User: An aspartate on a helix sits amid the site this antibody Fv faces on small ribosomal subunit protein uS10c, from Ochrophyta.

Target: MSSLNKHIKTRVRLESFDHKLLTIACNSLIDGISSINGIAKGPIPLPTKKRIYCVLRSPHVDKKSREHFEIKIHKRLLEIYTPQNVENIADSFLKIAIPPGVSIKLS

Starting Fv: VH: QVHLQQSGAELMKPGASVKISCKATGYDFKYLPLEWVKQRPGHGLEWLGEIFKALNVVHYNEKFKGKATFTTDTSSNTAYMQLSSLTSEDSAVYYCSRIGRYYGDNYWGQGTSVTVSS VL: DIVMTQATPSIPVTPGESVSISCRSNKSLLDINGESALYWFLQRPGQSPRLLIFRASNRESGVPDRFSGSGSGTAFTLRISRVEAADVGIYFCLQVLQLPFTFGAGTKLELK

The predicted pose of the binder on its target:
Amino acid sequence: MSSLNKHIKTRVRLESFDHKLLTIACNSLIDGISSINGIAKGPIPLPTKKRIYCVLRSPHVDKKSREHFEIKIHKRLLEIYTPQNVENIADSFLKIAIPPGVSIKLS
Amino acid sequence: QVHLQQSGAELMKPGASVKISCKATGYDFKYLPLEWVKQRPGHGLEWLGEIFKALNVVHYNEKFKGKATFTTDTSSNTAYMQLSSLTSEDSAVYYCSRIGRYYGDNYWGQGTSVTVSS
Amino acid sequence: DIVMTQATPSIPVTPGESVSISCRSNKSLLDINGESALYWFLQRPGQSPRLLIFRASNRESGVPDRFSGSGSGTAFTLRISRVEAADVGIYFCLQVLQLPFTFGAGTKLELK
């Protein structure tokens, strides 16, 4: 059957505030896709998104005692190629095998 | 830290079965596969297979098909390997291991010695 | 199956020397990303294997920089500069490109 299977390409964008969780998610996807005879290309790091927030600690706080905090959103891209006979399994895997705190976007 | 703690050494008779446990802390079998590896003097390291609970997939090395059976208990985060119909060829140190394919994610249990008496 | 060959079973060394350990595969280990799916492990006497190098040339966290990996495709080298007594043990290469994962037979590093 070497000439009959086409792979389905899925682009997976992963985002997390915790780069360690992102690494776990990428590992899970790479290992999982390889286990079902798929191919994972990447991961490709994408630009980190930074958000800076200025927050007062209380409504009566001294203006010099304001707090600033920074939120970094780490991003990575994987391209997953799965055989047609496992397409539905791959979709379920992408939703189940991802740890909490990682968001994914498929295309 | 990730830690893989294996059950203790086993002395077995030919024809018996043995079950080796591998309890993980800091590592969740729900998201990542686990490997089993055999080491005998003079035979080096041999990959027995892997269990990936998230996909309900188990891969066995064809060389050891029918010898080993892998299971997990996700509530206790413990993996098991059962070796059946033991012979002297099964006397070895057995490891549970995480071997990541891309990042250097890698952890090994301390090993479980199985000795099959004649 | 991919066969991993470590042609040299043992290398005697004097502390302070540099040594190279070779590993070859019968098939290319290049993945779709153009990286080689080749790992190097050290197993000290009485211990579990320890990862040294992943993807042929990337040093694992906590591994001294005197360990380096090189090579691509089918031929790989682990270099250890300024060998120490703690480096004694058996060095294995492992391919993780495809199942079944396969190890080289190992190269034992011994003090002269």

How do they meet?

Reply: Every structure and binding effect here is predicted, not measured. H: and L: mark the antibody's heavy and light chains, and numbering runs sequentially along each chain.

That aspartate, target Asp31, forms salt bridges with H:Arg98 and H:Arg101 of CDR-H3. CDR-H2 covers target Phe93 and hydrogen-bonds to target Ser35, CDR-H1 meets target Ser28, and CDR-L1 lies against the strand around target Lys41.

User: What does H:H59F/H:R101S do?

Reply: It is predicted to bind far worse than the start. Phenylalanine cannot make the hydrogen bond from H:His59 to the target Ser35 backbone, and serine cannot replace the H:Arg101 salt bridge. Either loss could matter, but no reliable bound structure emerges to check.

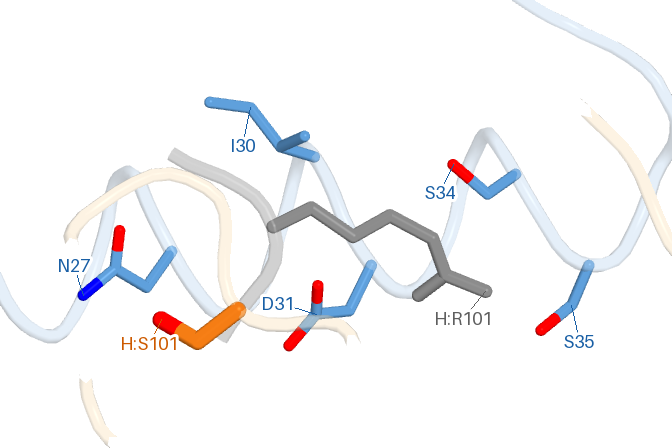
H:R101S near target Asp31 and Ser34, with the old side chain gray, the new one orange and target residues blue. Only one of the repeated predictions is pictured each time, with dashes for its possible hydrogen bonds; the text goes by what most predictions agree on, which may be fewer bonds.

User: And H:Y102F?

Reply: Predicted binding is about the same, so the start remains the running best. Either ring rests on target Ile30 and Pro43, suggesting that the hydroxyl adds little.

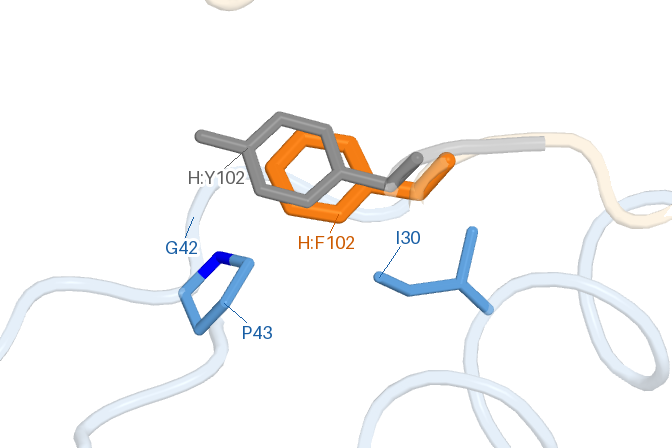
H:Y102F beside target Ile30, Gly42 and Pro43.

User: What about H:P33N?

Reply: This design is predicted to bind worse. Asparagine touches target Asp31 as proline does, but H:Phe52 and H:Leu55 leave target Phe93 and pick up target Ser28 and Ile96, respectively. The rigid proline may help position the neighboring loop.

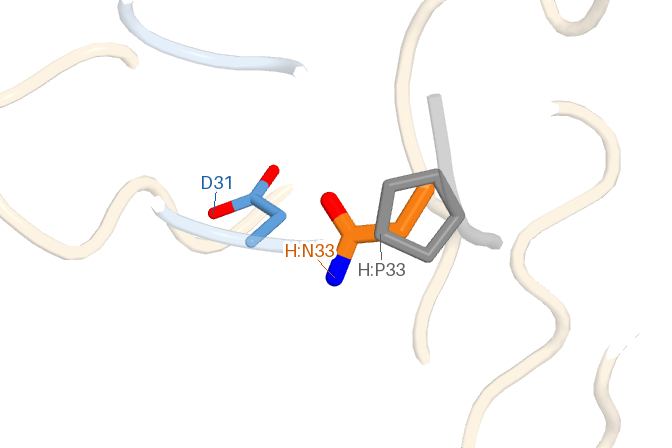
H:P33N beside target Asp31.

User: How does H:V57I/H:G100E fare?

Reply: It is predicted to bind far worse. Originally H:Val57 grazes target Ile36 and H:Gly100 grazes target Asp31. The new arrangement is uncertain, though a glutamate so near that aspartate could be repelled.

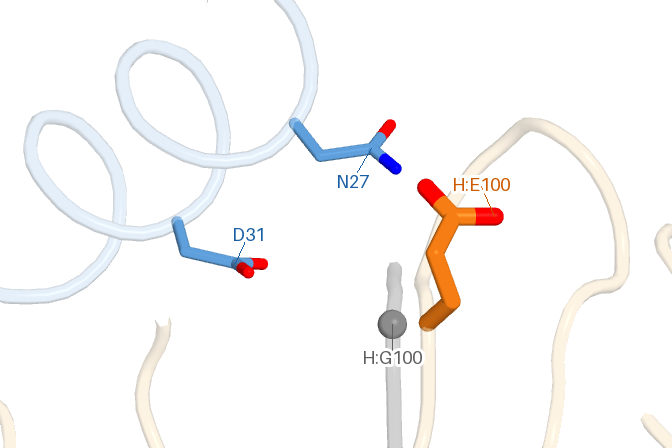
H:G100E near target Asn27 and Asp31.

User: What happens with H:Y31F?

Reply: Predicted binding hardly changes. H:Tyr31 lies against target Ala97, Ile98 and Pro99, with its backbone hydrogen-bonded to target Ser28. Phenylalanine instead meets target Ile96 and Ala97, apparently an even trade. It is not kept.

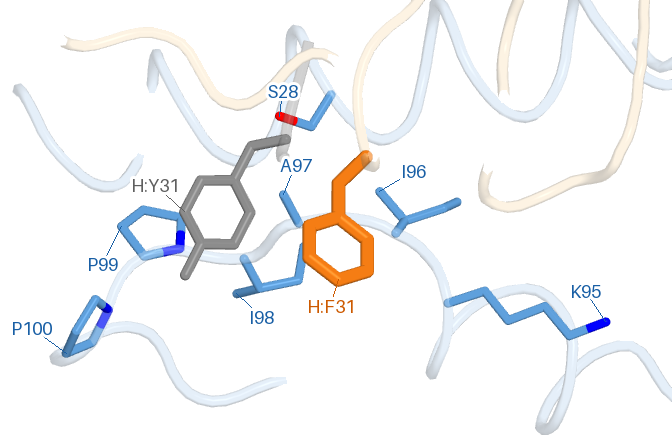
H:Y31F with target Ser28, Ile96, Ala97 and Pro99.

User: And H:L55V/H:Y102F?

Reply: The pair is predicted to bind worse. The shorter H:Val55 touches target Ile96 in place of Gly32 and Phe93, while H:Phe102 keeps the tyrosine's contacts. Since H:Y102F alone is neutral, losing leucine's reach is the likely cause.

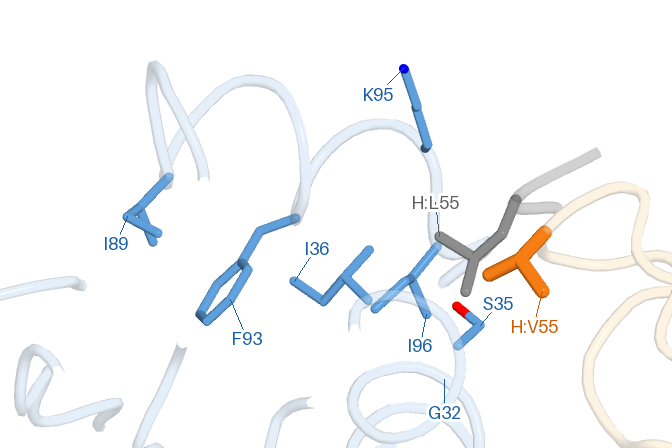
H:L55V near target Gly32, Phe93 and Ile96.

User: What about H:Y31F/H:Y102P?

Reply: This one is predicted to bind far worse, and cannot be placed reliably on the target. H:Y31F alone is tolerated, which points to the proline. It removes the aromatic ring from target Ile30 and Pro43, but also restricts the backbone and may distort CDR-H3.

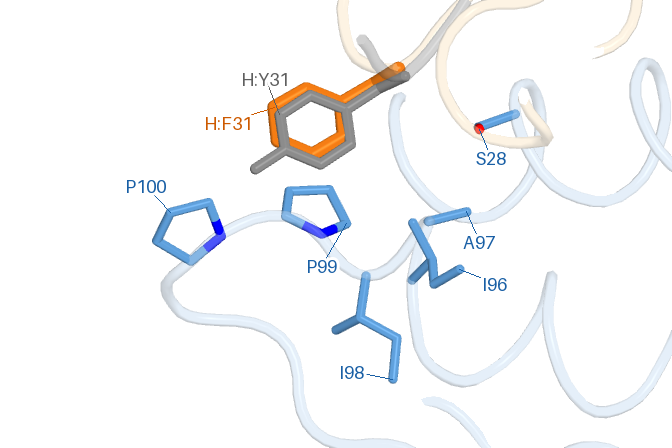
H:Y31F near target Ser28, Ala97 and Ile98.

User: What comes of H:L55F/H:Y103E?

Reply: It is predicted to bind far worse, with no trustworthy complex to inspect. Phenylalanine might crowd the spot H:Leu55 fills by target Gly32 and Phe93. Glutamate replaces H:Tyr103, which spans target Thr23, Cys26, Asn27 and Pro43 and hydrogen-bonds to target Arg76. The effects cannot be separated.

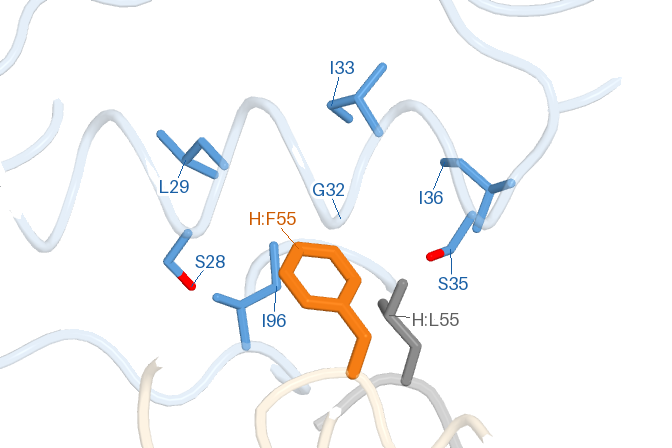
H:L55F near target Gly32, Ile36 and Ile96.

User: And H:F52W/H:Y103S?

Reply: This too is predicted to bind far worse than the start. Tryptophan adds bulk where H:Phe52 meets target Asp31, Gly32 and Phe93, and serine lacks the broad surface of H:Tyr103. Both are plausible costs, but the new contacts are unresolved.

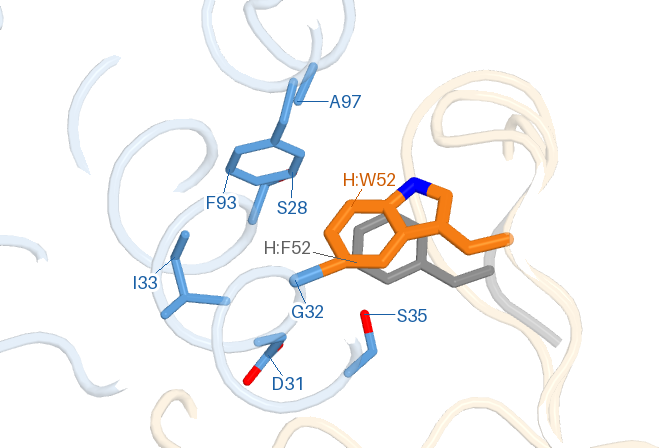
H:F52W near target Asp31, Gly32 and Phe93.

User: What does H:Y31M/H:G100S do?

Reply: It is predicted to bind better and becomes the running best. H:Met31 keeps the backbone bond to target Ser28 and moves its packing to target Ile96. Where glycine only brushes target Asp31, H:Ser100 hydrogen-bonds to target Asn27. Either mutation could supply the gain, which comes despite H:His59 losing its packing against target Ser35.

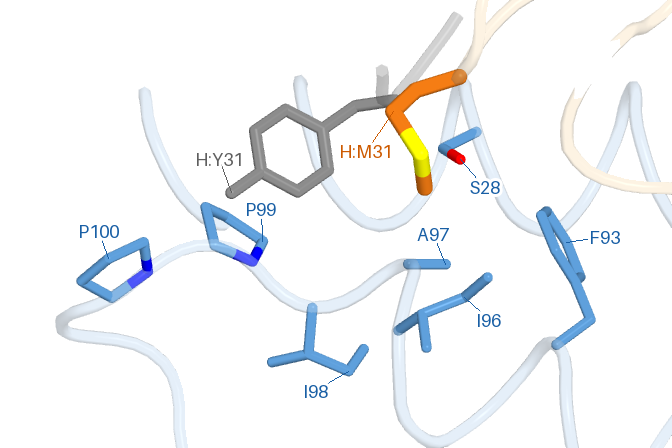
H:Y31M with target Ser28, Ile96 and Ala97.

User: From there, what about H:A54L/H:Y103D?

Reply: The design is predicted to bind worse. H:Leu54 adds target Ile96 to alanine's contact with target Phe93. H:Asp103, however, retains only target Asn27 among the tyrosine's partners, now with a hydrogen bond. The lost surface may outweigh the added one.

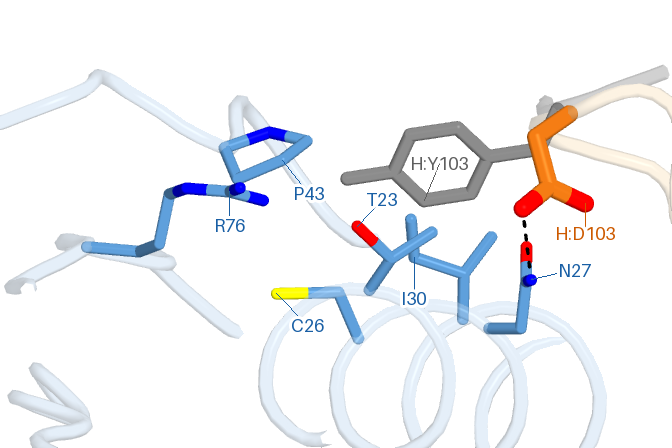
H:Y103D near target Asn27, Pro43 and Arg76.

User: How does H:L32N/H:Y102G fare?

Reply: It is predicted to bind better, and both mutations carry forward. H:Asn32 turns leucine's packing against target Ser28 into a hydrogen bond. H:Gly102 gives up the ring's contacts and merely skims the target, yet H:Ser100 switches its hydrogen bond to target Asp31, and the H:Tyr103 backbone bonds to target Asn27. Meanwhile H:Met31 and H:Glu50 lose their bonds to target Ser28 and Ser35.

Glycine may let the loop settle where proline would not, although neither mutation is tested alone.

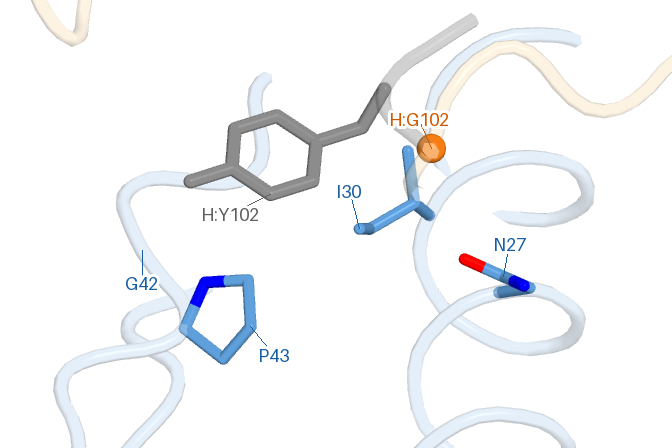
H:Y102G near target Asn27, Ile30 and Pro43.

User: And H:R98L/H:S100T?

Reply: That pair is predicted to bind worse. H:Thr100 preserves serine's contacts with target Asn27 and Asp31, whereas H:Leu98 loses the salt bridge and finds no lasting partner. The missing charge is the likelier cause, though the bond to target Ser28 also shifts from H:Asn32 to the H:Met31 backbone.

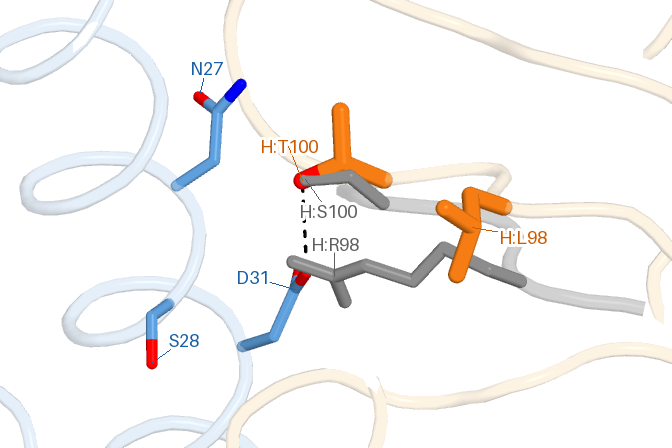
H:R98L/H:S100T with target Asn27, Ser28 and Asp31.

User: What happens with H:F52H?

Reply: This single mutation is predicted to bind better and joins the running best. Histidine stays against target Phe93 but leaves target Gly32, and H:Glu50 regains its hydrogen bond to target Ser35. A smaller, more polar ring may suit this border between hydrophobic and polar surface.

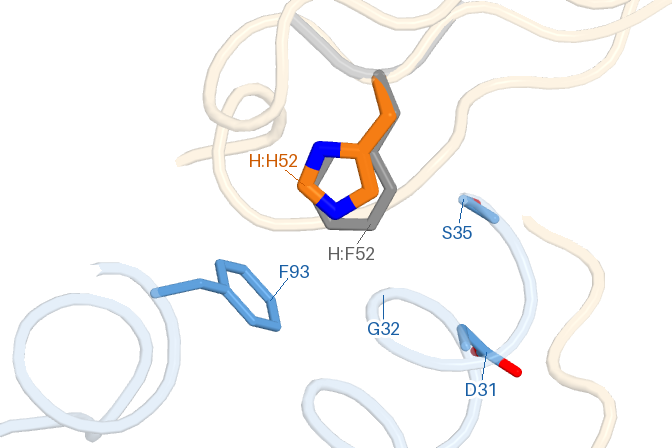
H:F52H near target Gly32, Ser35 and Phe93.

User: What about H:M31F/H:L34I?

Reply: Predicted binding is essentially level, and neither is kept. H:Phe31 adds target Ala97 to methionine's contact with target Ile96, without evident benefit. Neither H:Leu34 nor H:Ile34 consistently reaches the target.

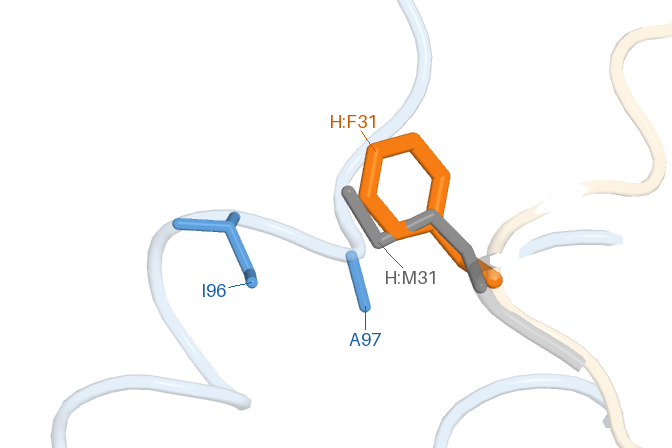
H:M31F beside target Ile96 and Ala97.

User: And H:E50I?

Reply: It is predicted to bind far worse. Isoleucine touches target Ser35 but cannot hydrogen-bond to it as glutamate does. The bonds from H:His59 to that serine's backbone and from H:Asn32 to target Ser28 also vanish, and H:Val57 replaces H:Leu55 against target Ile36. Glutamate seems to support a wider polar network.

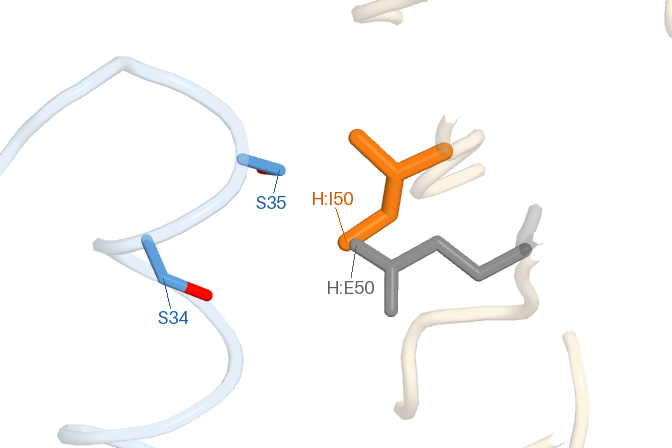
H:E50I beside target Ser34 and Ser35.

User: What does H:M31L/H:N32T do?

Reply: It is predicted to bind about as well, so the running best stands. H:Leu31 keeps target Ile96, adds target Ala97 and bonds through its backbone to target Ser28, while H:Thr32 touches that serine without asparagine's hydrogen bond. H:Glu50 and H:His59 lose their bonds to target Ser35, so gains and losses may cancel.

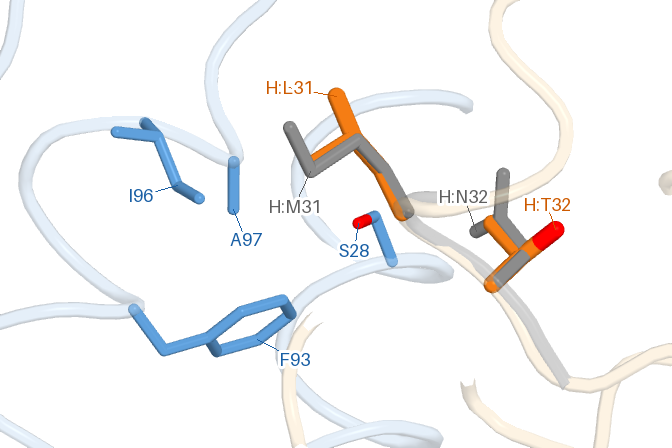
H:M31L/H:N32T with target Ser28, Ile96 and Ala97.

User: How about H:S100E/H:D105L?

Reply: This design is predicted to bind far worse. H:Glu100 hydrogen-bonds to target Asn27 but puts a negative charge beside target Asp31, where serine offers a hydrogen bond. H:Leu105 loses aspartate's contact with target Asn27. Repulsion fits both designs containing H:Glu100, though each carries another mutation.

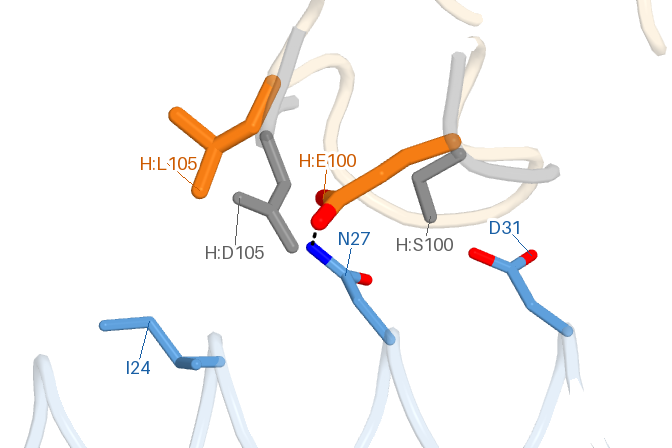
H:S100E/H:D105L with target Ile24, Asn27 and Asp31.

User: Which design is best overall?

Reply: The one carrying H:Y31M/H:L32N/H:F52H/H:G100S/H:Y102G. It is predicted to bind far better than the start, with moderate confidence in the modelled interface.

Its sequence: VH: QVHLQQSGAELMKPGASVKISCKATGYDFKMNPLEWVKQRPGHGLEWLGEIHKALNVVHYNEKFKGKATFTTDTSSNTAYMQLSSLTSEDSAVYYCSRISRGYGDNYWGQGTSVTVSS VL: DIVMTQATPSIPVTPGESVSISCRSNKSLLDINGESALYWFLQRPGQSPRLLIFRASNRESGVPDRFSGSGSGTAFTLRISRVEAADVGIYFCLQVLQLPFTFGAGTKLELK

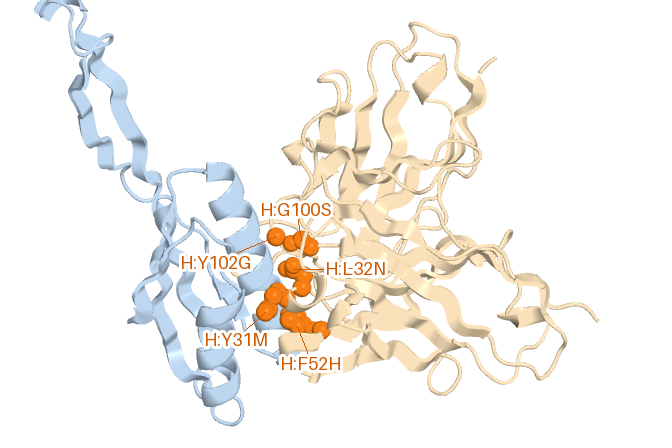
The whole final complex, with the target pale blue, the binder pale orange and side chains that differ from the start as orange spheres.

User: So what does this target want from a binder?

Reply: The predictions favor positive charge and hydrogen-bond donors around target Asp31, supplied by H:Arg98, H:Arg101 and the small H:Ser100. They favor polar partners for the nearby serines: H:Glu50 and H:His59 at target Ser35, and H:Asn32 at target Ser28.

Over target Phe93, they favor the compact ring of H:His52 and the reach of H:Leu55. H:Tyr103 covers target Pro43, while its neighbor needs no ring and can be glycine. Several hydrophobic side chains serve in place of H:Met31 by target Ile96. L:Ile32 and L:Asn33 meet the target around Lys41 and Gly42, but are never varied.

The clearest things to avoid are isoleucine in place of H:Glu50 and asparagine in place of H:Pro33. Paired mutations also argue against negative charge beside target Asp31, removing either arginine, shortening H:Leu55, proline in place of H:Gly102, and trading H:Tyr103 for a small or acidic side chain.